Nanobody variants against the archaeal RNA polymerase subunit Rpo11

The target was Rpo11, a small subunit of the DNA-directed RNA polymerase of Archaea. The site combined a strand near its N terminus with the face of a neighbouring helix, where hydrophobic side chains lay among acidic ones.

Target sequence: MDGINVIKNESKELILEFEDGDTTIPDMIAAELSGNDDVVFTGVTKDHPETGKPQLIIKTNKKKAAETLEKALEALDEKIAEIKKGINAKQ

Starting binder, a nanobody of 119 residues: QLQLVETGGGLVKPGGSLRLSCVVSGFTYRRPWIAWVRQAPGKELEWVSSILVRWSLHYYEDSVKGRFTISTDNAKNTLYLQMSSLKPEDTAVYYCARQLKLNGPLDYWGQGTQVTVSS

Every structure here was computed, and every verdict on binding came from a prediction about the interface, with nothing measured. Residues are numbered sequentially along each chain, not by an antibody scheme.

At the start, Ser56 and His58 in the binder's CDR2 loop made backbone hydrogen bonds with the target strand at Ile4 and Val6. The binder's Trp33, Arg54, Trp55 and Leu102 met the target helix between Ala66 and Asp77. Each trial ranked a variant against the baseline, the best design up to that point.

1. Changing the binder's His58 to Met and Leu102 to Tyr gave a variant that scored far below the baseline. His58 had rested on target Gly3, Ile4 and Asn5, while Leu102, in CDR3, had touched target Ala66. The model could not place the variant reliably, so either change could have been responsible.

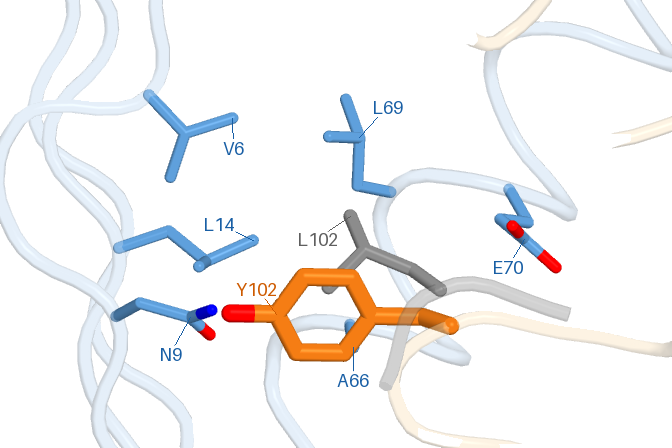
Leu102 to Tyr, overlaid on the baseline pose, with the old side chain gray, the new one orange and target residues including Leu14, Ala66 and Glu70 blue. Only one of the repeated predictions is pictured each time, with dashes for its possible hydrogen bonds; some don't hold up in repeat predictions, and the text doesn't count them.

2. With Arg30 to His and His58 to Gln, the nanobody was far less likely to bind, by the model. No dependable pose emerged. Arg30, in CDR1, had made no steady contact, so losing the histidine ring from the target strand seemed the likelier cause.

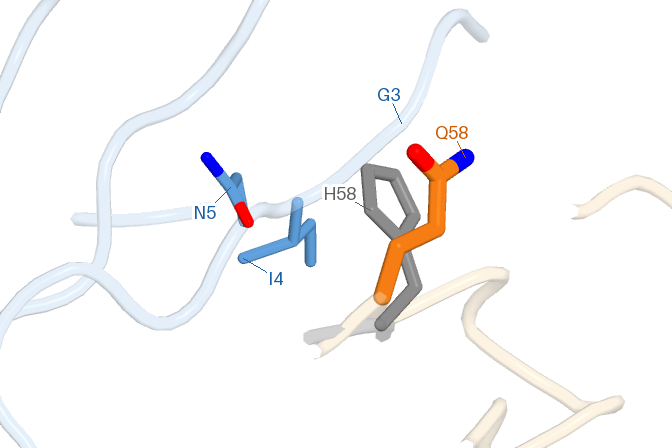
His58 to Gln, overlaid on the baseline pose beside target Gly3, Ile4 and Asn5.

3. Tyr29 to Gly and Arg31 to Met, both in CDR1, scored above the baseline and were carried forward. Neither position touched the target steadily, before or after. Elsewhere, binder Arg54 was no longer close to the like charge of target Lys84, and binder Lys101 lost a salt bridge to target Glu67. These shifts did not clearly explain the gain.

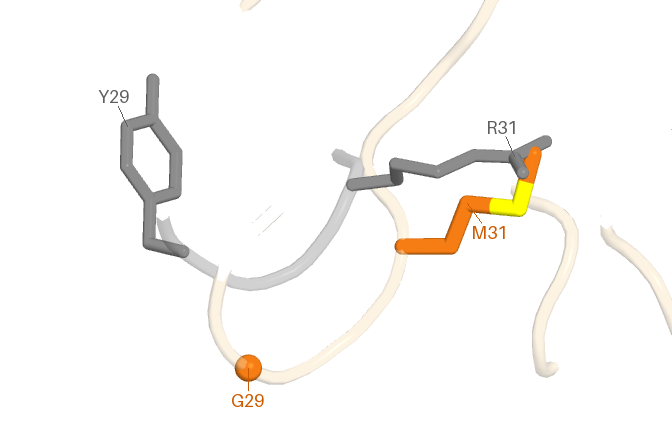
Tyr29 to Gly and Arg31 to Met, with no target residue near enough to draw.

4. Leu52 to Phe and Ser56 to Asp, in CDR2, scored far below the new baseline. Leu52 had only grazed target Leu73, and Ser56 had paired with the backbone of target Ile4. The variant's pose was uncertain, though a bulkier ring or an added negative charge near an acidic surface might have disturbed the loop.

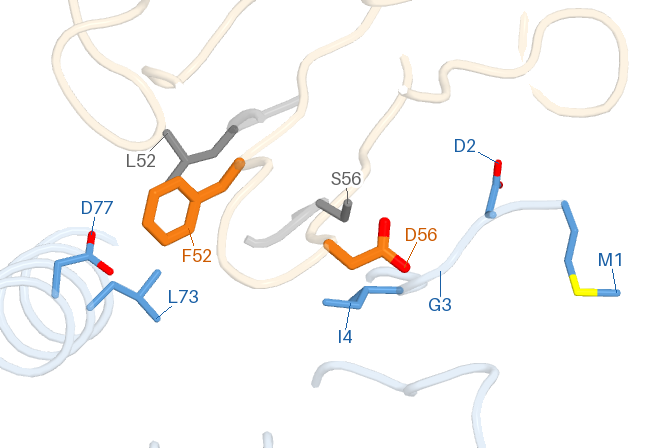
Leu52 to Phe and Ser56 to Asp, with target residues including Asp2, Ile4 and Leu73.

5. The model rated Arg54 to Lys with His58 to Phe much less likely to bind. Arg54's salt bridge to target Asp77 gave way to glancing contacts with target Met1 and Asp77. Phe58 kept the backbone pairing but lost histidine's packing against target Ile4 and Asn5 and its extra hydrogen bond to Ile4. Binder Leu102 also stopped packing against target Glu70. Both lost polar contacts may have mattered.

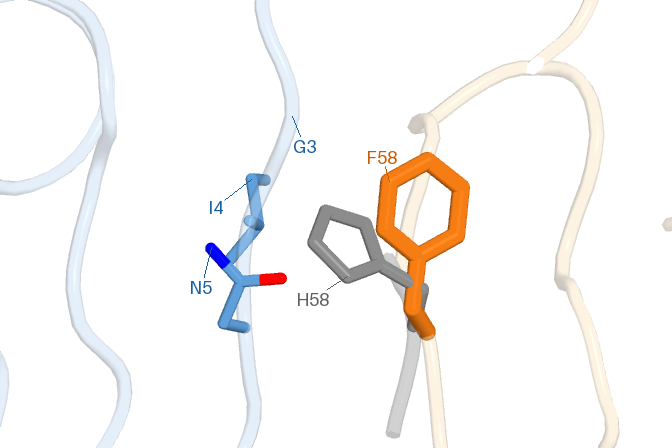
His58 to Phe beside target Gly3, Ile4 and Asn5.

6. Leu52 to Val, Ser56 to Thr and Leu102 to Phe together scored far below the baseline. Leu102 had sat against target Ala66 and Glu70, where a rigid ring might have fitted poorly. With three changes and no reliable pose, the cause stayed open.

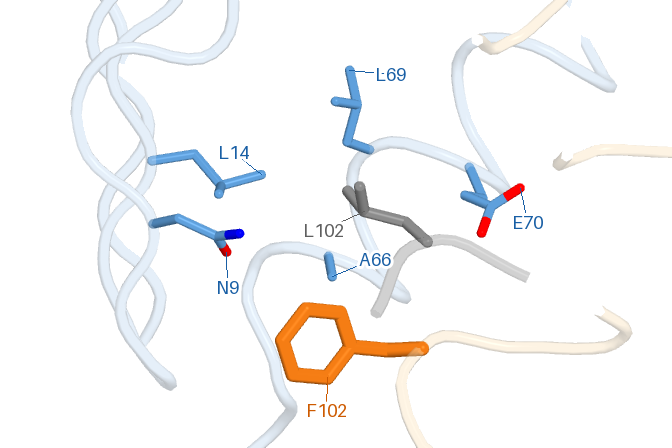
Leu102 to Phe, overlaid on the baseline pose near target Leu14, Ala66 and Glu70.

7. A variant with Arg54 to Lys, Trp55 to Lys and Leu102 to Trp was far less likely to bind, by the model, which found no convincing placement for it. Trp55 had covered target Met1, Leu73 and Leu76 and hydrogen-bonded to Asp77. Lysine was probably a poor substitute on that largely hydrophobic patch, although the other changes may have contributed.

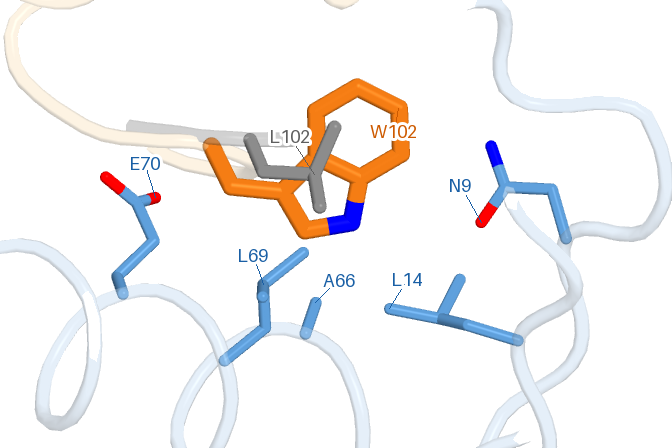
Leu102 to Trp, overlaid on the baseline pose near target Leu14, Ala66 and Leu69.

8. Trp55 to Tyr and Leu57 to Ile scored far below the baseline. Leu57 had nestled among target Ile4, Val6 and Leu16, next to Trp55's patch on the helix. Both changes were chemically mild, yet the pose became uncertain, suggesting that exact shape mattered at one or both positions.

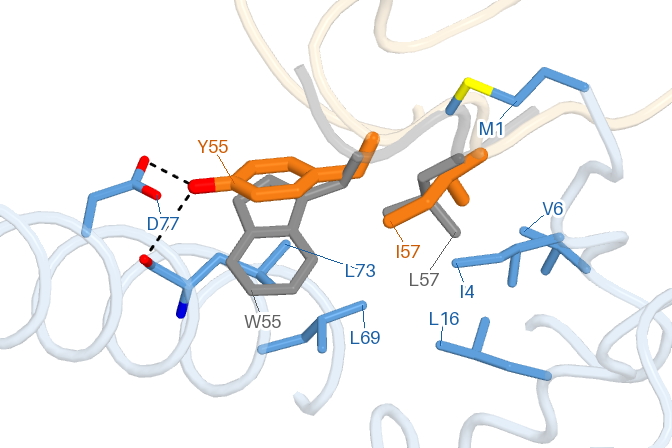
Trp55 to Tyr and Leu57 to Ile, with target residues including Ile4, Val6, Leu16 and Leu73.

9. Arg30 to Ser, His58 to Arg and Leu102 to Met made the design more likely to bind, by the model, and it became the baseline. Arg58 kept the backbone pairing and added a hydrogen bond to target Asn5 and a salt bridge to target Glu19. The flexible Met102 reached beyond target Ala66 to Val6 and Leu14, and binder Met31 settled against target Leu73 and Glu74. Together these gains apparently outweighed losing a salt bridge that Arg30 had made with target Asp77 in the previous baseline.

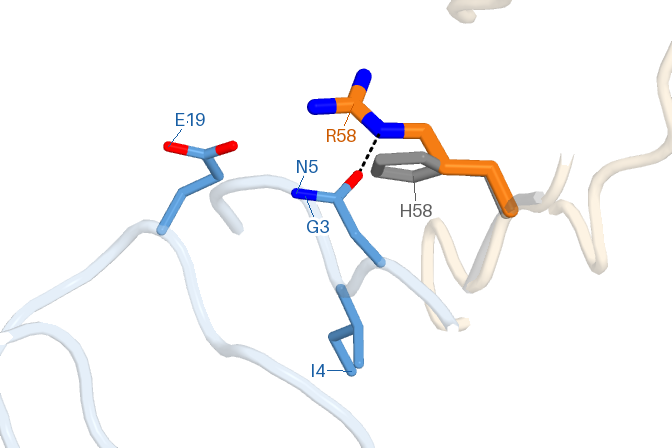
His58 to Arg with target Gly3, Ile4, Asn5 and Glu19.

10. Reverting Ser30 to Arg and Arg58 to His scored about level with the baseline, which was retained. Arg30 touched target Asp77, and His58 resumed its earlier strand contacts. This variant differed from the trial 3 design only by Met102, pointing to methionine as the main source of the gain in trial 9.

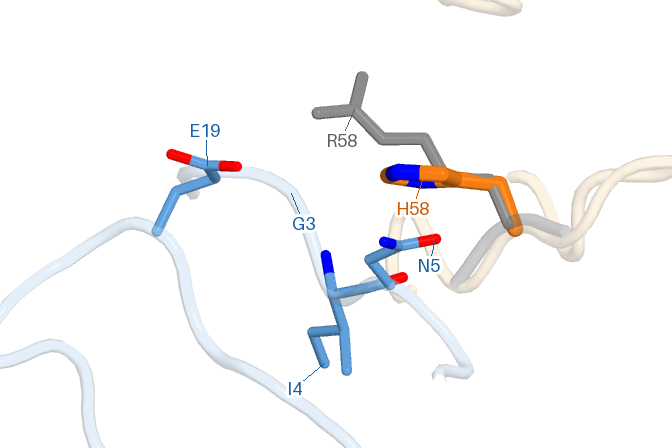
Arg58 to His with target Gly3, Ile4, Asn5 and Glu19.

11. Arg54 to Val, Leu57 to Tyr and Arg58 to Asn put the score far below the baseline. The changes removed the salt-bridge partners of target Asp77 and Glu19 and introduced a large ring where leucine had fitted against the target strand. Without a trustworthy pose, these effects could not be separated.

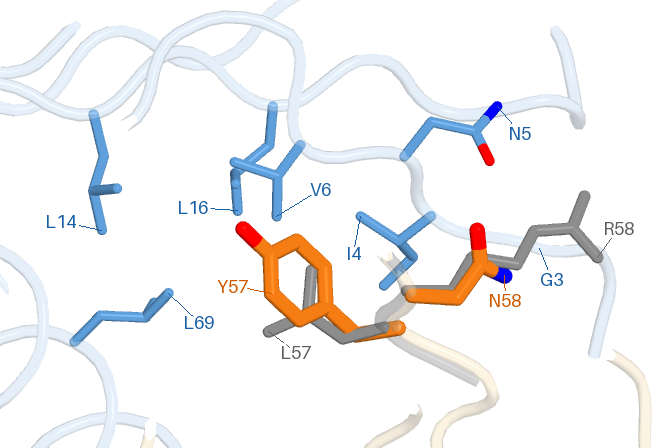
Leu57 to Tyr and Arg58 to Asn, overlaid on the baseline pose near target Ile4, Asn5, Val6 and Leu16.

12. By the model, Arg58 to His with Met102 to Phe was much less likely to bind. His58 made its familiar contacts. Phe102 gained target Leu69 but lost Val6, and binder Trp33 no longer packed against target Glu70. Since histidine had been tolerated in trial 10, the stiff phenyl ring was the likelier problem.

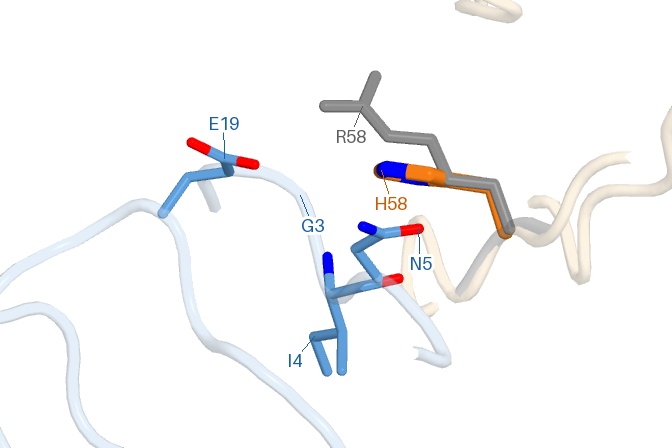
Arg58 to His beside target Gly3, Ile4, Asn5 and Glu19.

13. Met31 to Ala, Leu57 to Arg and Arg58 to Leu scored far below the baseline, with no settled pose. Placing a charge at binder position 57, among target Ile4, Val6 and Leu16, was plausibly costly. The variant also gave up the side chains that had reached target Leu73 and Glu74 from position 31, and Asn5 and Glu19 from position 58.

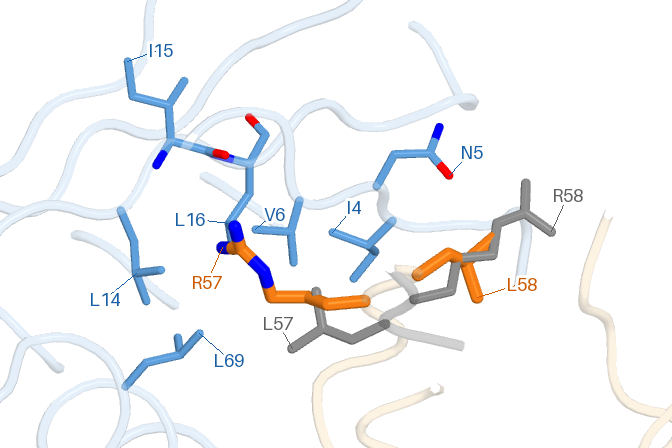
Leu57 to Arg and Arg58 to Leu, overlaid on the baseline pose near target Ile4, Asn5, Val6 and Leu16.

14. After Leu52 to Asp and Lys101 to Arg, the model judged binding far less likely. Leu52 had only brushed target Leu73, as Lys101 had target Glu70, and the variant could not be placed with confidence. Such light contacts did not explain so large a drop.

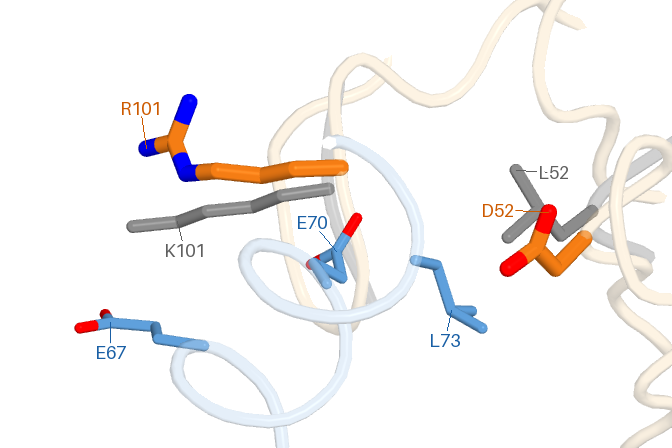
Leu52 to Asp and Lys101 to Arg, overlaid on the baseline pose near target Glu67, Glu70 and Leu73.

15. The pair Met31 to Arg and Trp55 to Arg scored far below the baseline. Both old side chains had leaned on target Leu73, and no clear pose survived their replacement. The starting design had docked with Arg31, so the loss of tryptophan's broad ring was the stronger suspect.

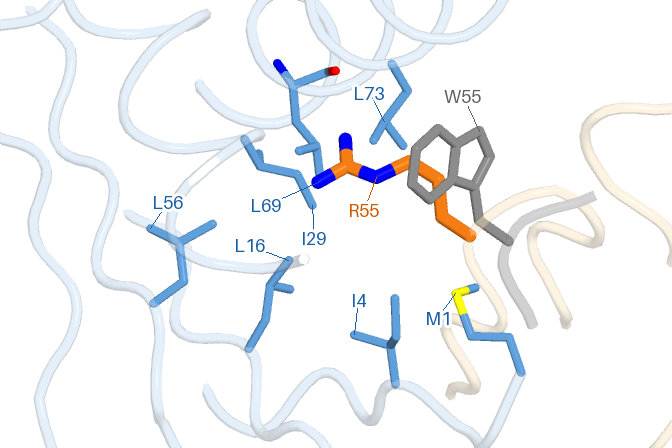
Trp55 to Arg, overlaid on the baseline pose near target Met1, Ile4 and Leu73.

16. Ser30 to Arg and Ser56 to Val scored above the baseline, and both were carried forward. Val56 preserved the backbone hydrogen bond to target Ile4 and added packing against Gly3. Arg30 made no steady contact, and binder Met31 lost its contacts with the target helix. Valine's added packing was a plausible explanation, though that change was never tested alone.

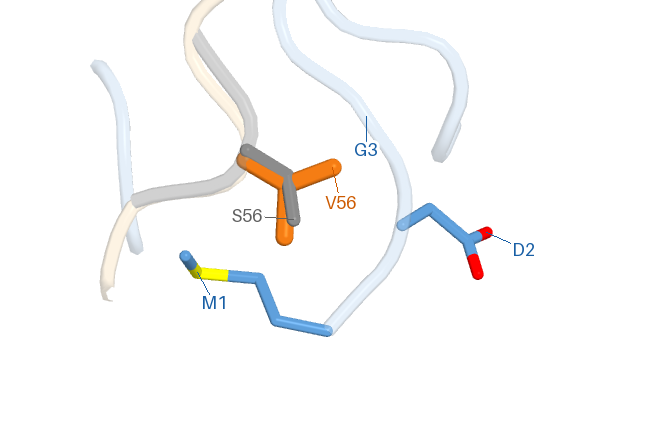
Ser56 to Val beside target Met1, Asp2 and Gly3.

17. Shortening Leu52 to Val and Tyr59 to Ala left the design much less likely to bind, by the model. Val52 lost leucine's faint contact with target Leu73, Ala59 still touched target Val6, and binder Trp33 stopped packing against target Glu70. These modest differences explained little, though the larger side chains may have supported the binding loops.

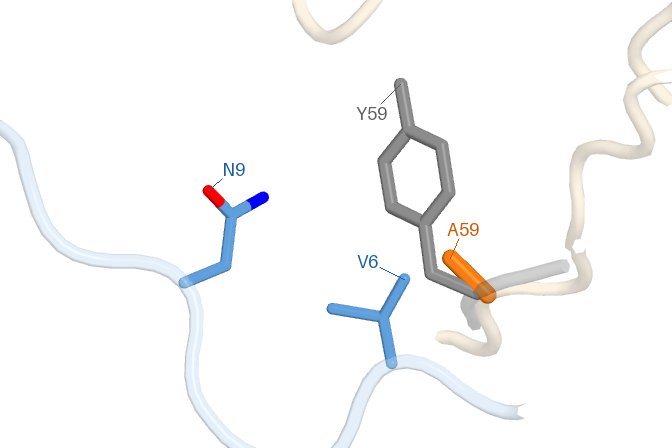
Tyr59 to Ala with target Val6 and Asn9.

18. Arg54 to Met, Trp55 to Arg and Asn103 to Ser scored far below the baseline. Arg54 and Trp55 had both engaged target Asp77, and Asn103, in CDR3, had hydrogen-bonded to target Asn9. The pose was unreliable, as with every other replacement of Trp55, but no single change could be blamed.

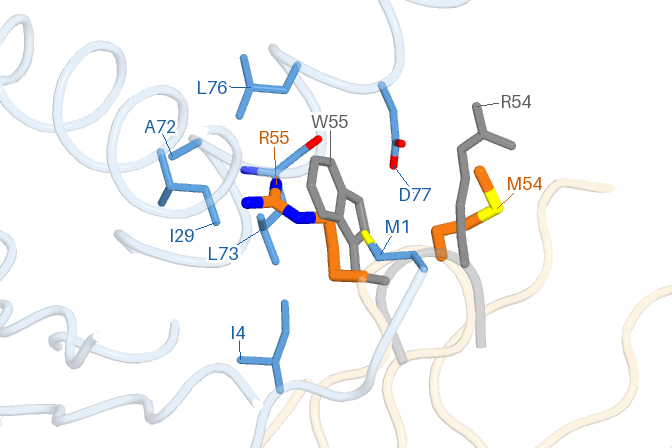
Arg54 to Met and Trp55 to Arg, overlaid on the baseline pose near target Leu73, Leu76 and Asp77.

The best design overall came from trial 16. It scored far above the start and had a confidently predicted interface. Its net changes were Tyr29 to Gly, Arg31 to Met, Ser56 to Val, His58 to Arg and Leu102 to Met.

Final sequence: QLQLVETGGGLVKPGGSLRLSCVVSGFTGRMPWIAWVRQAPGKELEWVSSILVRWVLRYYEDSVKGRFTISTDNAKNTLYLQMSSLKPEDTAVYYCARQLKMNGPLDYWGQGTQVTVSS

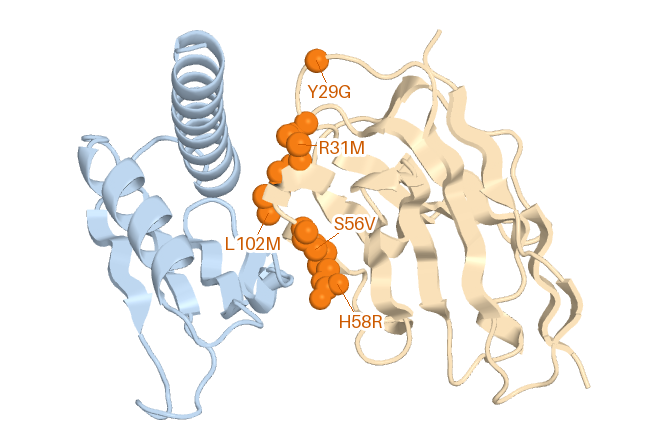
The whole final complex, with the target pale blue, the binder pale orange and the side chains that differ from the start as orange spheres.

The predictions favored a binder whose CDR2 paired its backbone with target Ile4 and Val6. Along that stretch, the best design had a compact valine at binder position 56, leucine at 57 against the hydrophobic strand residues, and tyrosine at 59 over target Val6. At 58, arginine and histidine both served, each offering a further hydrogen bond.

Against the target helix, the predictions favored binder Trp55 across Leu73 and Leu76, binder Arg54 paired with Asp77, and binder Trp33 hydrogen-bonded to Glu70. In CDR3 they favored a flexible, hydrophobic methionine at 102, spanning target Val6, Leu14 and Ala66, with binder Asn103 reaching target Asn9.

The changes to avoid, by the model, were aromatic rings at binder position 102 and replacements of binder Leu52, Arg54, Trp55 or Leu57. Every variant carrying one scored far below its baseline, although each also carried other changes, so the case against any one of them remained an inference.